Biochemist: How does a small helical binder grip a surface where greasy side chains lie among charges and exposed backbone? Every polar group it buries gives up water and needs a partner in return. Our target is an MD-2-related lipid-recognition domain-containing protein from lice (Phthiraptera).

The target sequence is: MDLTQFVVFSLLSLAVFAGADECFRGAGLKENNRVSLSNCDKPPCLLKKKTTTTVELKFTPKQDVHKLTNAVYAEILGVPFPFIGVDGANVCEKIFDASTGAKASCPLQAGKDYIYKDQFKILEVYPKIKVLVHWALRNENNNDVLCFEVPAKIVS

The starting minibinder, with 67 residues, is: MNNFKSYEERQKISLIIQKLLGEFGEANKKNGKNPKIREYYRREMEKYLSPEMMKKMDRIMDELEEE

Backbone model:
Amino acid sequence: MDLTQFVVFSLLSLAVFAGADECFRGAGLKENNRVSLSNCDKPPCLLKKKTTTTVELKFTPKQDVHKLTNAVYAEILGVPFPFIGVDGANVCEKIFDASTGAKASCPLQAGKDYIYKDQFKILEVYPKIKVLVHWALRNENNNDVLCFEVPAKIVS
Amino acid sequence: MNNFKSYEERQKISLIIQKLLGEFGEANKKNGKNPKIREYYRREMEKYLSPEMMKKMDRIMDELEEE
Repeated sequence: MDLTQFVVFSLLSLAVFAGADECFRGAGLKENNRVSLSNCDKPPCLLKKKTTTTVELKFTPKQDVHKLTNAVYAEILGVPFPFIGVDGANVCEKIFDASTGAKASCPLQAGKDYIYKDQFKILEVYPKIKVLVHWALRNENNNDVLCFEVPAKIVS
Repeated sequence: MNNFKSYEERQKISLIIQKLLGEFGEANKKNGKNPKIREYYRREMEKYLSPEMMKKMDRIMDELEEE
């Protein structure tokens, strides 16, 4: 391997490190207008059983994205509980061009602005407890393209 | 070991645990703290979870009793 390949490898490692360290906290829900959850202006978000919560996330990928998979779960005291029916899905068909509103598709272009739109159901069987909602979009290498966390409480 | 369960099987187990925790929480609100009720739900979850994970469930059950 020559120095050129070593430099490329080092830059890729930095990108992975930057994407893996920090998830956007729910305190920024009002800030920047990048994250929108239905019926939630200020955390903690009240997630009413038998309802559907909608999510809109604005993002600009730093690299081309060929596959986009979500990771969606509630953490209760550090234990992850996936939201059934939404966790682990390919979400390329849920991406829109932010400037035109037109439906986009993978591959997504680095530097271009997109909106991700999705939803999740609050099941009747869920415990009524404080949770930390975690929502990540991961590329083909399982690295975060977008990650946010928001305090919530499951209610009746 | 960690690759022996499918993603679908792990999701099924997670849903069972969420249901048991939900039922425990409702029983606790209706009856108050009751060691027999708590032991019943603890035994049901033990069928699916390691002792290490059960210690985490105990802390979640503590929080449900405080609600």

Structural biologist: The binder faces that surface mainly with its first and third helices. All the structures and binding effects we discuss are computed, not measured. Each design is compared with the baseline, the best one so far.

Biochemist: What does Q18N do in the binder's first helix?

Structural biologist: Predicted affinity is much lower. Q18 rests against target F81 and Y126, whereas the variant cannot be placed reliably. Asparagine keeps the amide but is one carbon shorter, so it may fail to reach those rings.

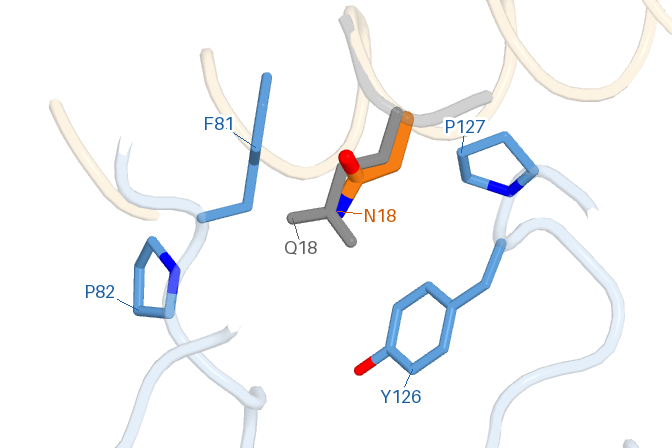
Q18N is overlaid on the earlier pose near target F81 and Y126, with the old side chain gray, the new one orange and target residues blue. Only one of the repeated predictions is pictured each time, with dashes for its possible hydrogen bonds; only those that persist from model to model count as bonds in the text.

Biochemist: And E67Q, at the binder's C-terminus?

Structural biologist: The predicted effect is positive, and E67Q enters the baseline. E67 forms a salt bridge with target K153, while neutral Q67 only grazes target K128, I129 and K130. These contacts don't explain the gain.

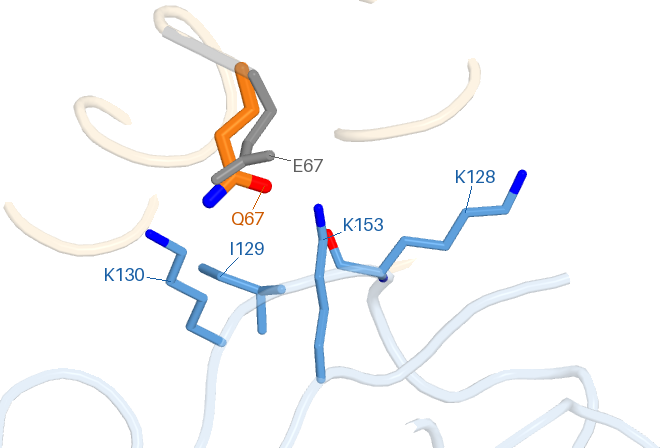
E67Q is shown with target K128, I129, K130 and K153.

Biochemist: What about M57L in the third helix?

Structural biologist: It lowers predicted affinity. M57 lies against target V79 and F81, but leucine makes no lasting contact. Both are hydrophobic, so methionine's longer, flexible chain probably matters.

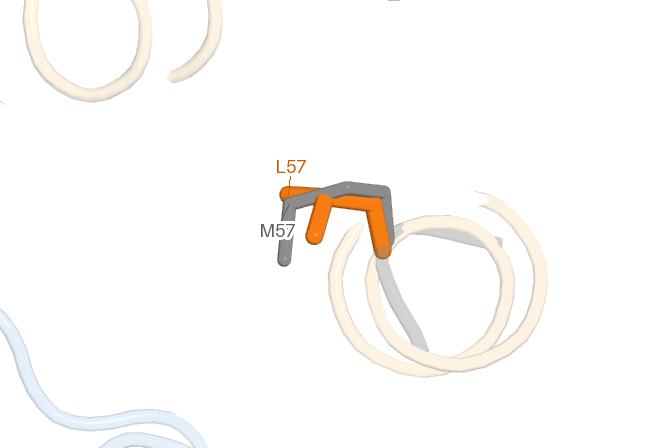
M57L is overlaid on the new pose, with no target residue close enough to draw.

Biochemist: How does K29W fare, in the first helix?

Structural biologist: The predicted effect is strongly negative. It removes a positive charge near target K128, but tryptophan merely brushes target V125 and P127. The binder shifts, and despite new contacts elsewhere, its Y7 loses its hydrogen bonds to target D87. The bulky ring may favor a poorer placement.

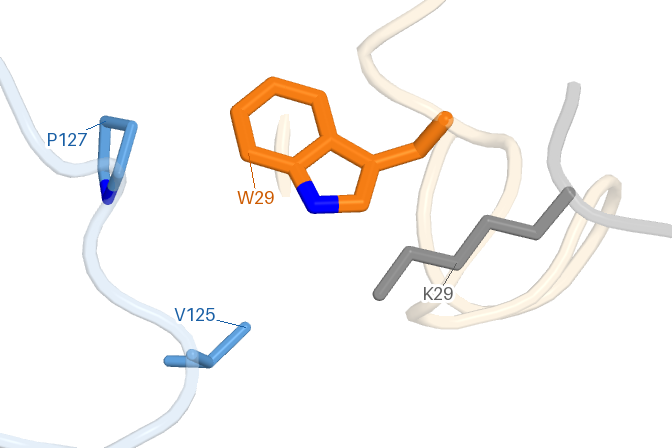
K29W is overlaid on the new pose beside target V125 and P127.

Biochemist: And A27L, in the same helix?

Structural biologist: Predicted affinity is about the same, so the baseline stands. Neither residue engages the target steadily, so the added hydrophobic surface apparently has no partner.

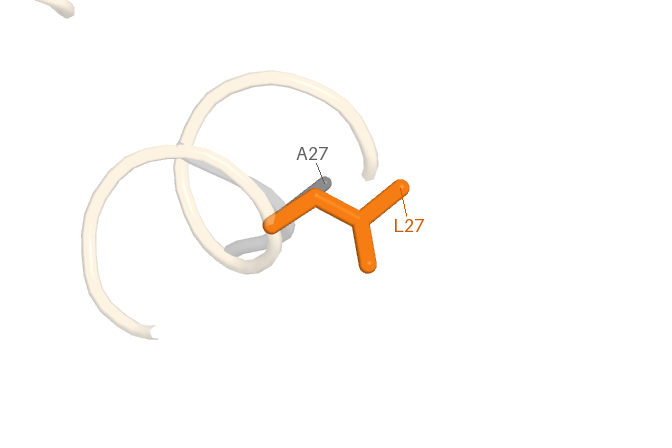
A27L is shown with no target residue close enough to draw.

Biochemist: What happens with I17N+R59Y+L64A?

Structural biologist: Predicted affinity is far lower, and the pose becomes uncertain. In the baseline, I17 meets target F81, L64 meets target I129, and R59 skims target L77. Making one hydrophobic contact polar and trimming another could both hurt, but the substitutions can't be separated.

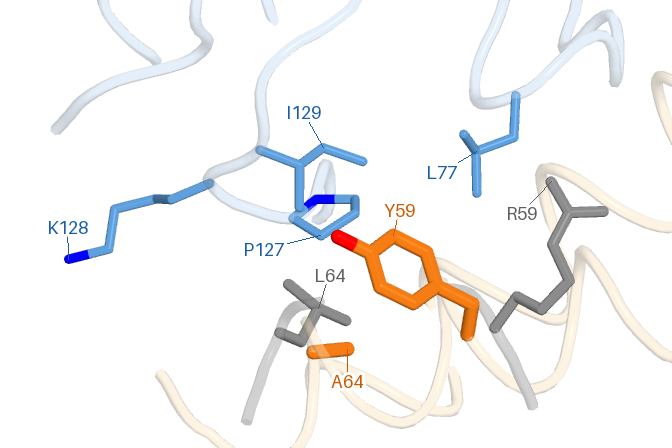
R59Y and L64A are shown with target L77, P127, K128 and I129.

Biochemist: And Q18V+L21Y+E63D?

Structural biologist: This design has a large negative predicted effect, with no dependable pose. Baseline Q18 touches target F81 and Y126 and hydrogen-bonds to the P82 backbone. L21 contacts target F81 and P127, and E63 target I129. Two side chains shorten while one grows, and any could be responsible.

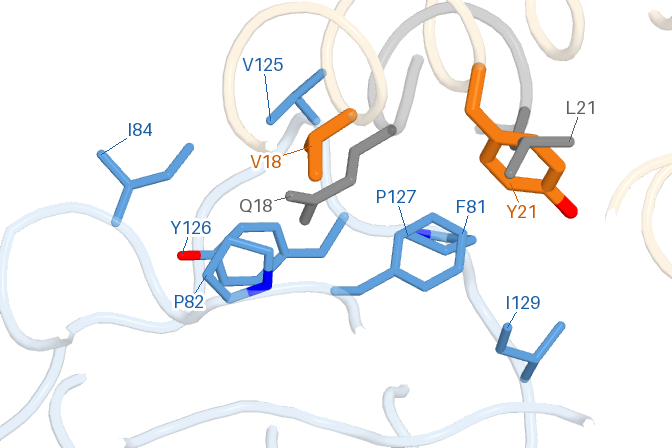
Q18V and L21Y are shown with target F81, P82, Y126 and P127.

Biochemist: What does Q18M do?

Structural biologist: Predicted affinity is higher, and M18 joins Q67 in the baseline. Methionine gives up the backbone hydrogen bond but keeps target F81 and Y126 and adds I76 and P127, although binder L21 and I60 let go of F81. A long nonpolar chain seems to suit this patch, consistent with the losses in designs carrying the shorter asparagine or valine.

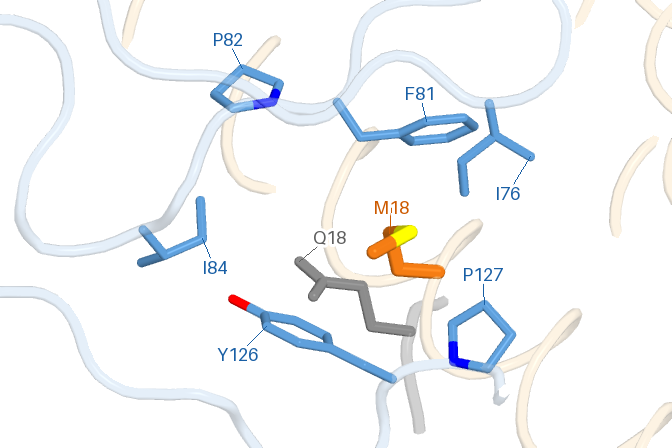
Q18M is shown among target I76, F81, Y126 and P127.

Biochemist: How about N3F+Y48F+K56R, one in each helix?

Structural biologist: The predicted effect is neutral, so none is kept. Binder positions 3 and 48 have no persistent target contact before or after. Arginine, long and positive like lysine, preserves the contact with target V79.

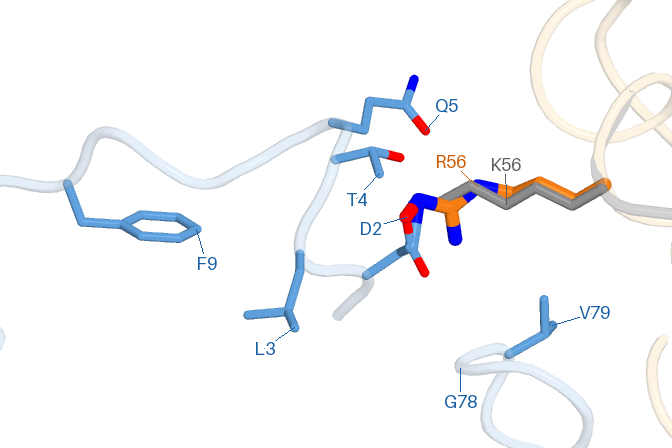
K56R is shown near target G78 and V79.

Biochemist: And E26D in the first helix?

Structural biologist: Predicted affinity hardly moves, and E26 stays. Its salt bridge to target K128 dwindles to a glancing contact with the shorter aspartate. The pair may be worth little because water competes for both charges.

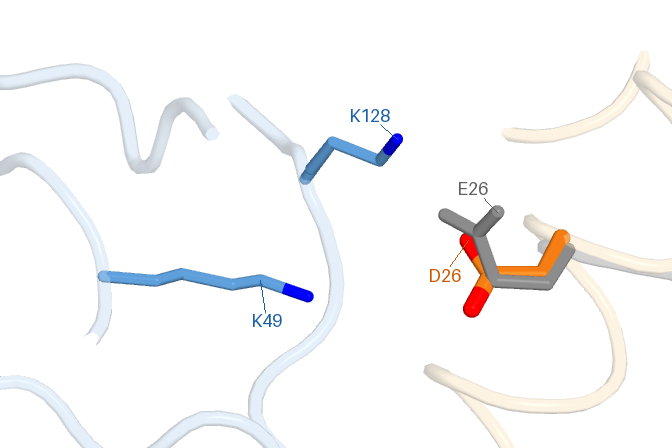
E26D is shown with target K49 and K128.

Biochemist: What about L21K, in that helix too?

Structural biologist: Predicted affinity is sharply lower. L21 sits against target P127, and with lysine no trustworthy pose emerges. Putting a charge against a nonpolar ring probably costs hydration without providing a partner.

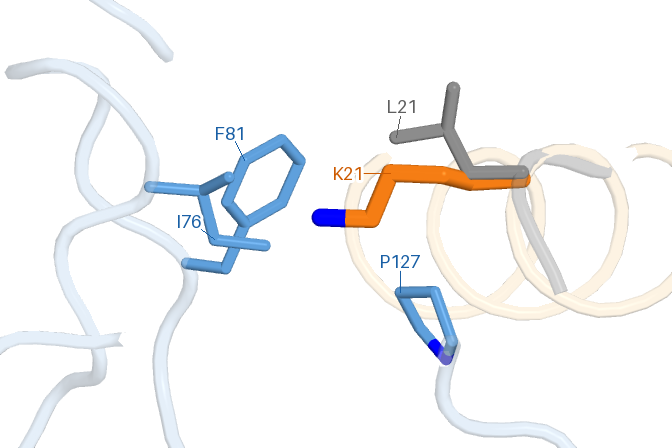
L21K is overlaid on the earlier pose near target I76, F81 and P127.

Biochemist: How does S14A+K19V+L64W compare?

Structural biologist: Its predicted effect is negative. Binder position 14 stays only loosely against target F81 and P82. V19 loosens lysine's hold on target V125, and W64 trades leucine's packing on target I129 for light contact with I76 and I129. The binder also shifts, and no single substitution can be blamed.

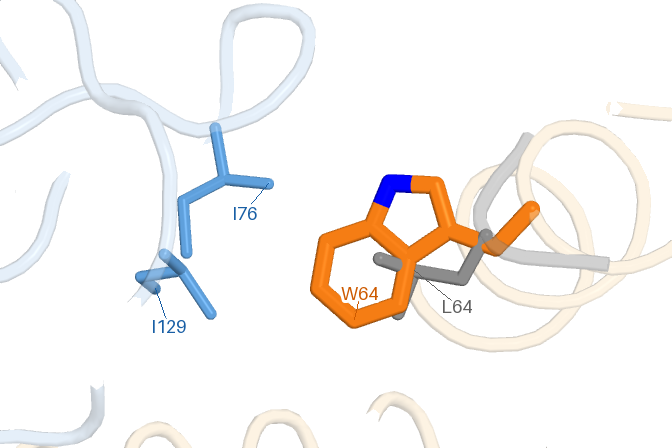
L64W is overlaid on the new pose beside target I76 and I129.

Biochemist: And I60V in the third helix?

Structural biologist: Predicted affinity is lower. I60 spans target I76, L77 and V79, while valine, one carbon smaller, misses V79. Binder Y7 also loses its bond to the target D87 backbone. Isoleucine probably fills this hydrophobic patch better.

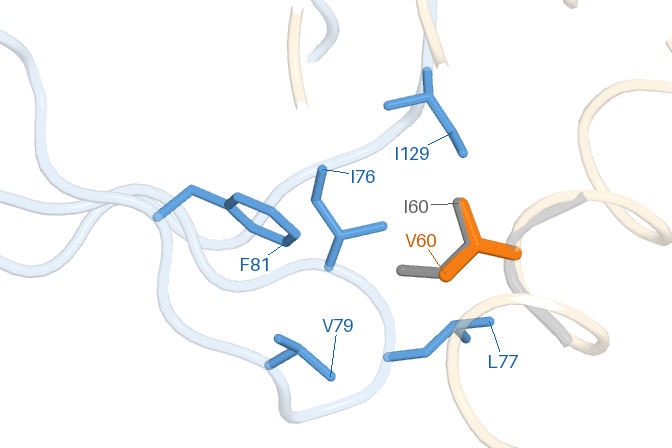
I60V is shown with target I76, L77 and V79.

Biochemist: What comes of S6I+R10Y+G22N, all in the first helix?

Structural biologist: The predicted effect is positive, and all three join the baseline. S6 and R10 have no stable contacts, but I6 meets target V8, while Y10 nestles against target F9, L12 and P82 and hydrogen-bonds to the P80 backbone. Where G22 only skims target V125, Y126 and P127, N22 packs against them and hydrogen-bonds to target K49 and the E124 backbone. The pose shifts, and binder M1 and E9 also reach the target's N-terminal helix. The broader interface plausibly explains the gain, though the credit can't be divided.

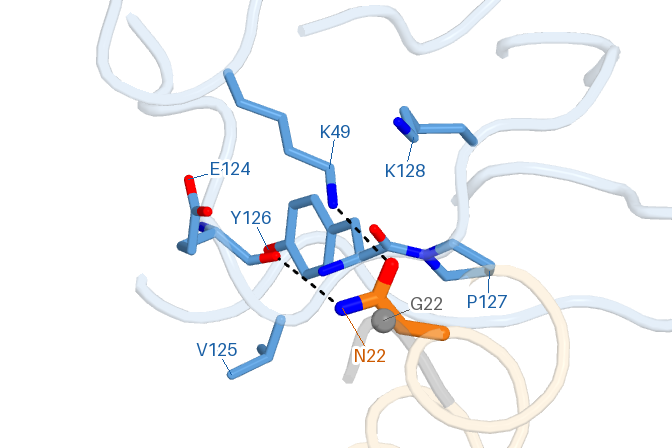
G22N is shown with target K49, E124, V125, Y126 and P127.

Biochemist: And E9W+I17V+I60L?

Structural biologist: Together they lower predicted affinity. W9 still touches target Q5 but loses glutamate's hydrogen bond, and V17 retains target F81. L60 keeps target I76 and L77 but misses V79, while binder M57 loses V79 and F81. Poorer third-helix packing is one possible cause.

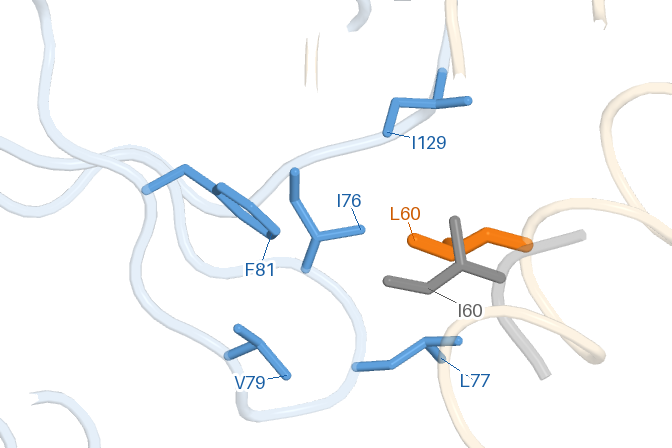
I60L is shown with target I76, L77, V79 and F81.

Biochemist: What does E26A do?

Structural biologist: Predicted affinity is essentially unchanged, and the baseline holds. Alanine abandons the salt bridge to target K128 entirely. As with aspartate, this suggests the pair contributes little.

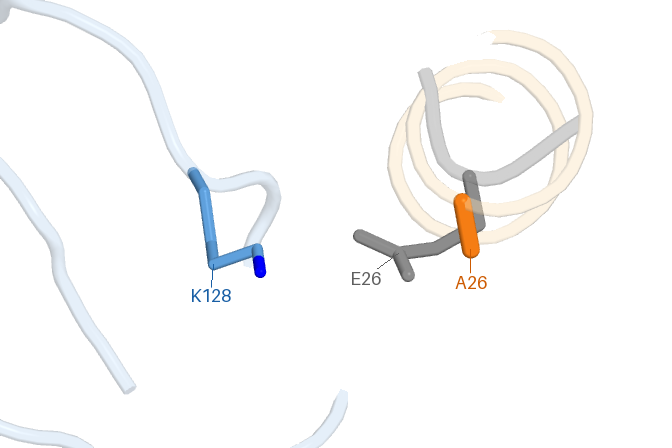
E26A is shown beside target K128.

Biochemist: And K47L in the second helix?

Structural biologist: Its predicted effect is negligible, so it isn't adopted. Lysine and leucine both just brush target M1, probably too lightly for their chemistry to matter.

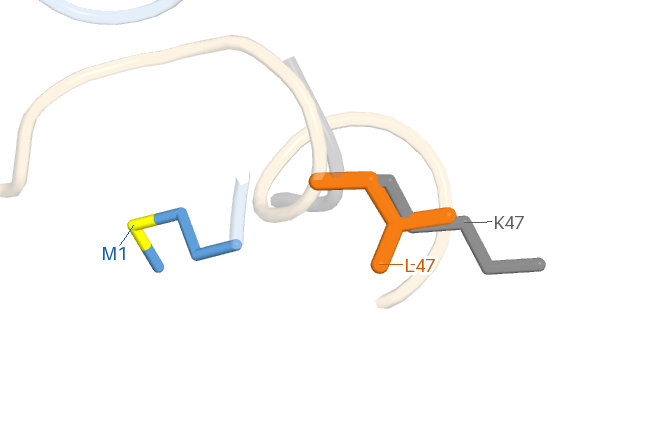
K47L is shown near target M1.

Biochemist: How about L15I+L21Q+I60L?

Structural biologist: Predicted affinity is much lower, and the binder has no clear placement. Baseline L15 lightly touches target I84 and V125, L21 contacts target P127, and I60 covers target I76, L77 and V79. Polar glutamine at 21 is a suspect, given the lysine result, but it isn't tested alone.

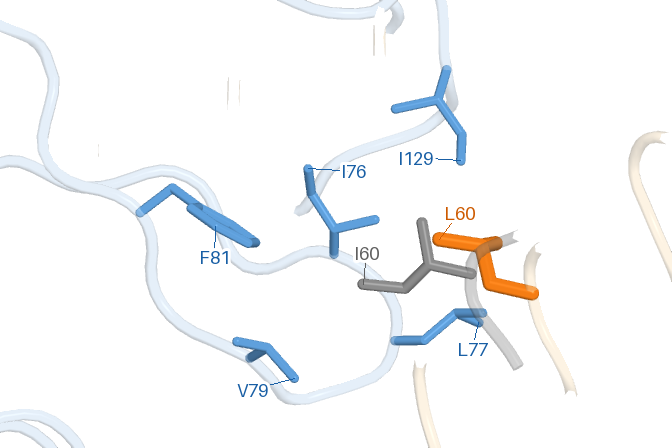
I60L is overlaid on the earlier pose near target I76, L77 and V79.

Biochemist: Which design is best overall?

Structural biologist: The one carrying S6I+R10Y+Q18M+G22N+E67Q. Its predicted affinity is much higher than the starting design's, and its interface is modelled with confidence.

Its sequence is: MNNFKIYEEYQKISLIIMKLLNEFGEANKKNGKNPKIREYYRREMEKYLSPEMMKKMDRIMDELEEQ

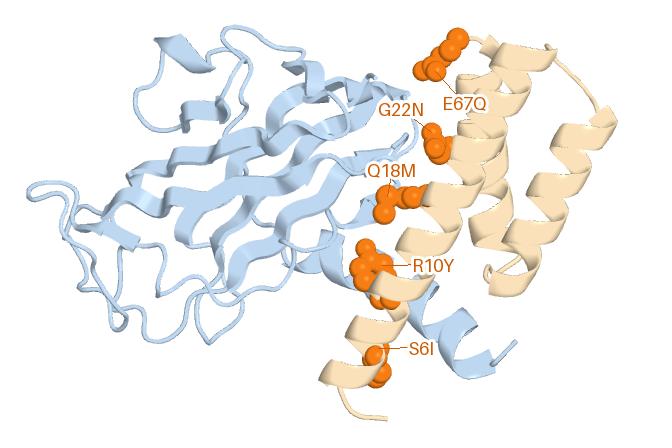
The whole final complex shows the target in pale blue, the binder in pale orange and the substituted side chains as orange spheres.

Biochemist: So what does this target want from a binder?

Structural biologist: The predictions favor well-fitted hydrophobic side chains over target I76, L77, V79, F81, Y126 and P127. On the binder, that means long, flexible methionines at 18 and 57, leucine at 21 and isoleucine at 60. I17 and L64 extend this surface, though they are only changed in combinations.

Around that core, the predictions favor I6, Y10 and N22 as a set, with the first two reaching the target's N-terminal helix and the last two hydrogen-bonding to its backbone. Binder Y7 bonds to target D87, and neutral Q67, which reaches the target K128 backbone in the final model, is preferred to glutamate.

Binder positions 26, 27 and 47 tolerate the changes tried, and neither salt bridge appears essential. The predictions argue against shortening the side chains at 18, 57 or 60, placing a positive charge at 21, or putting tryptophan at 29.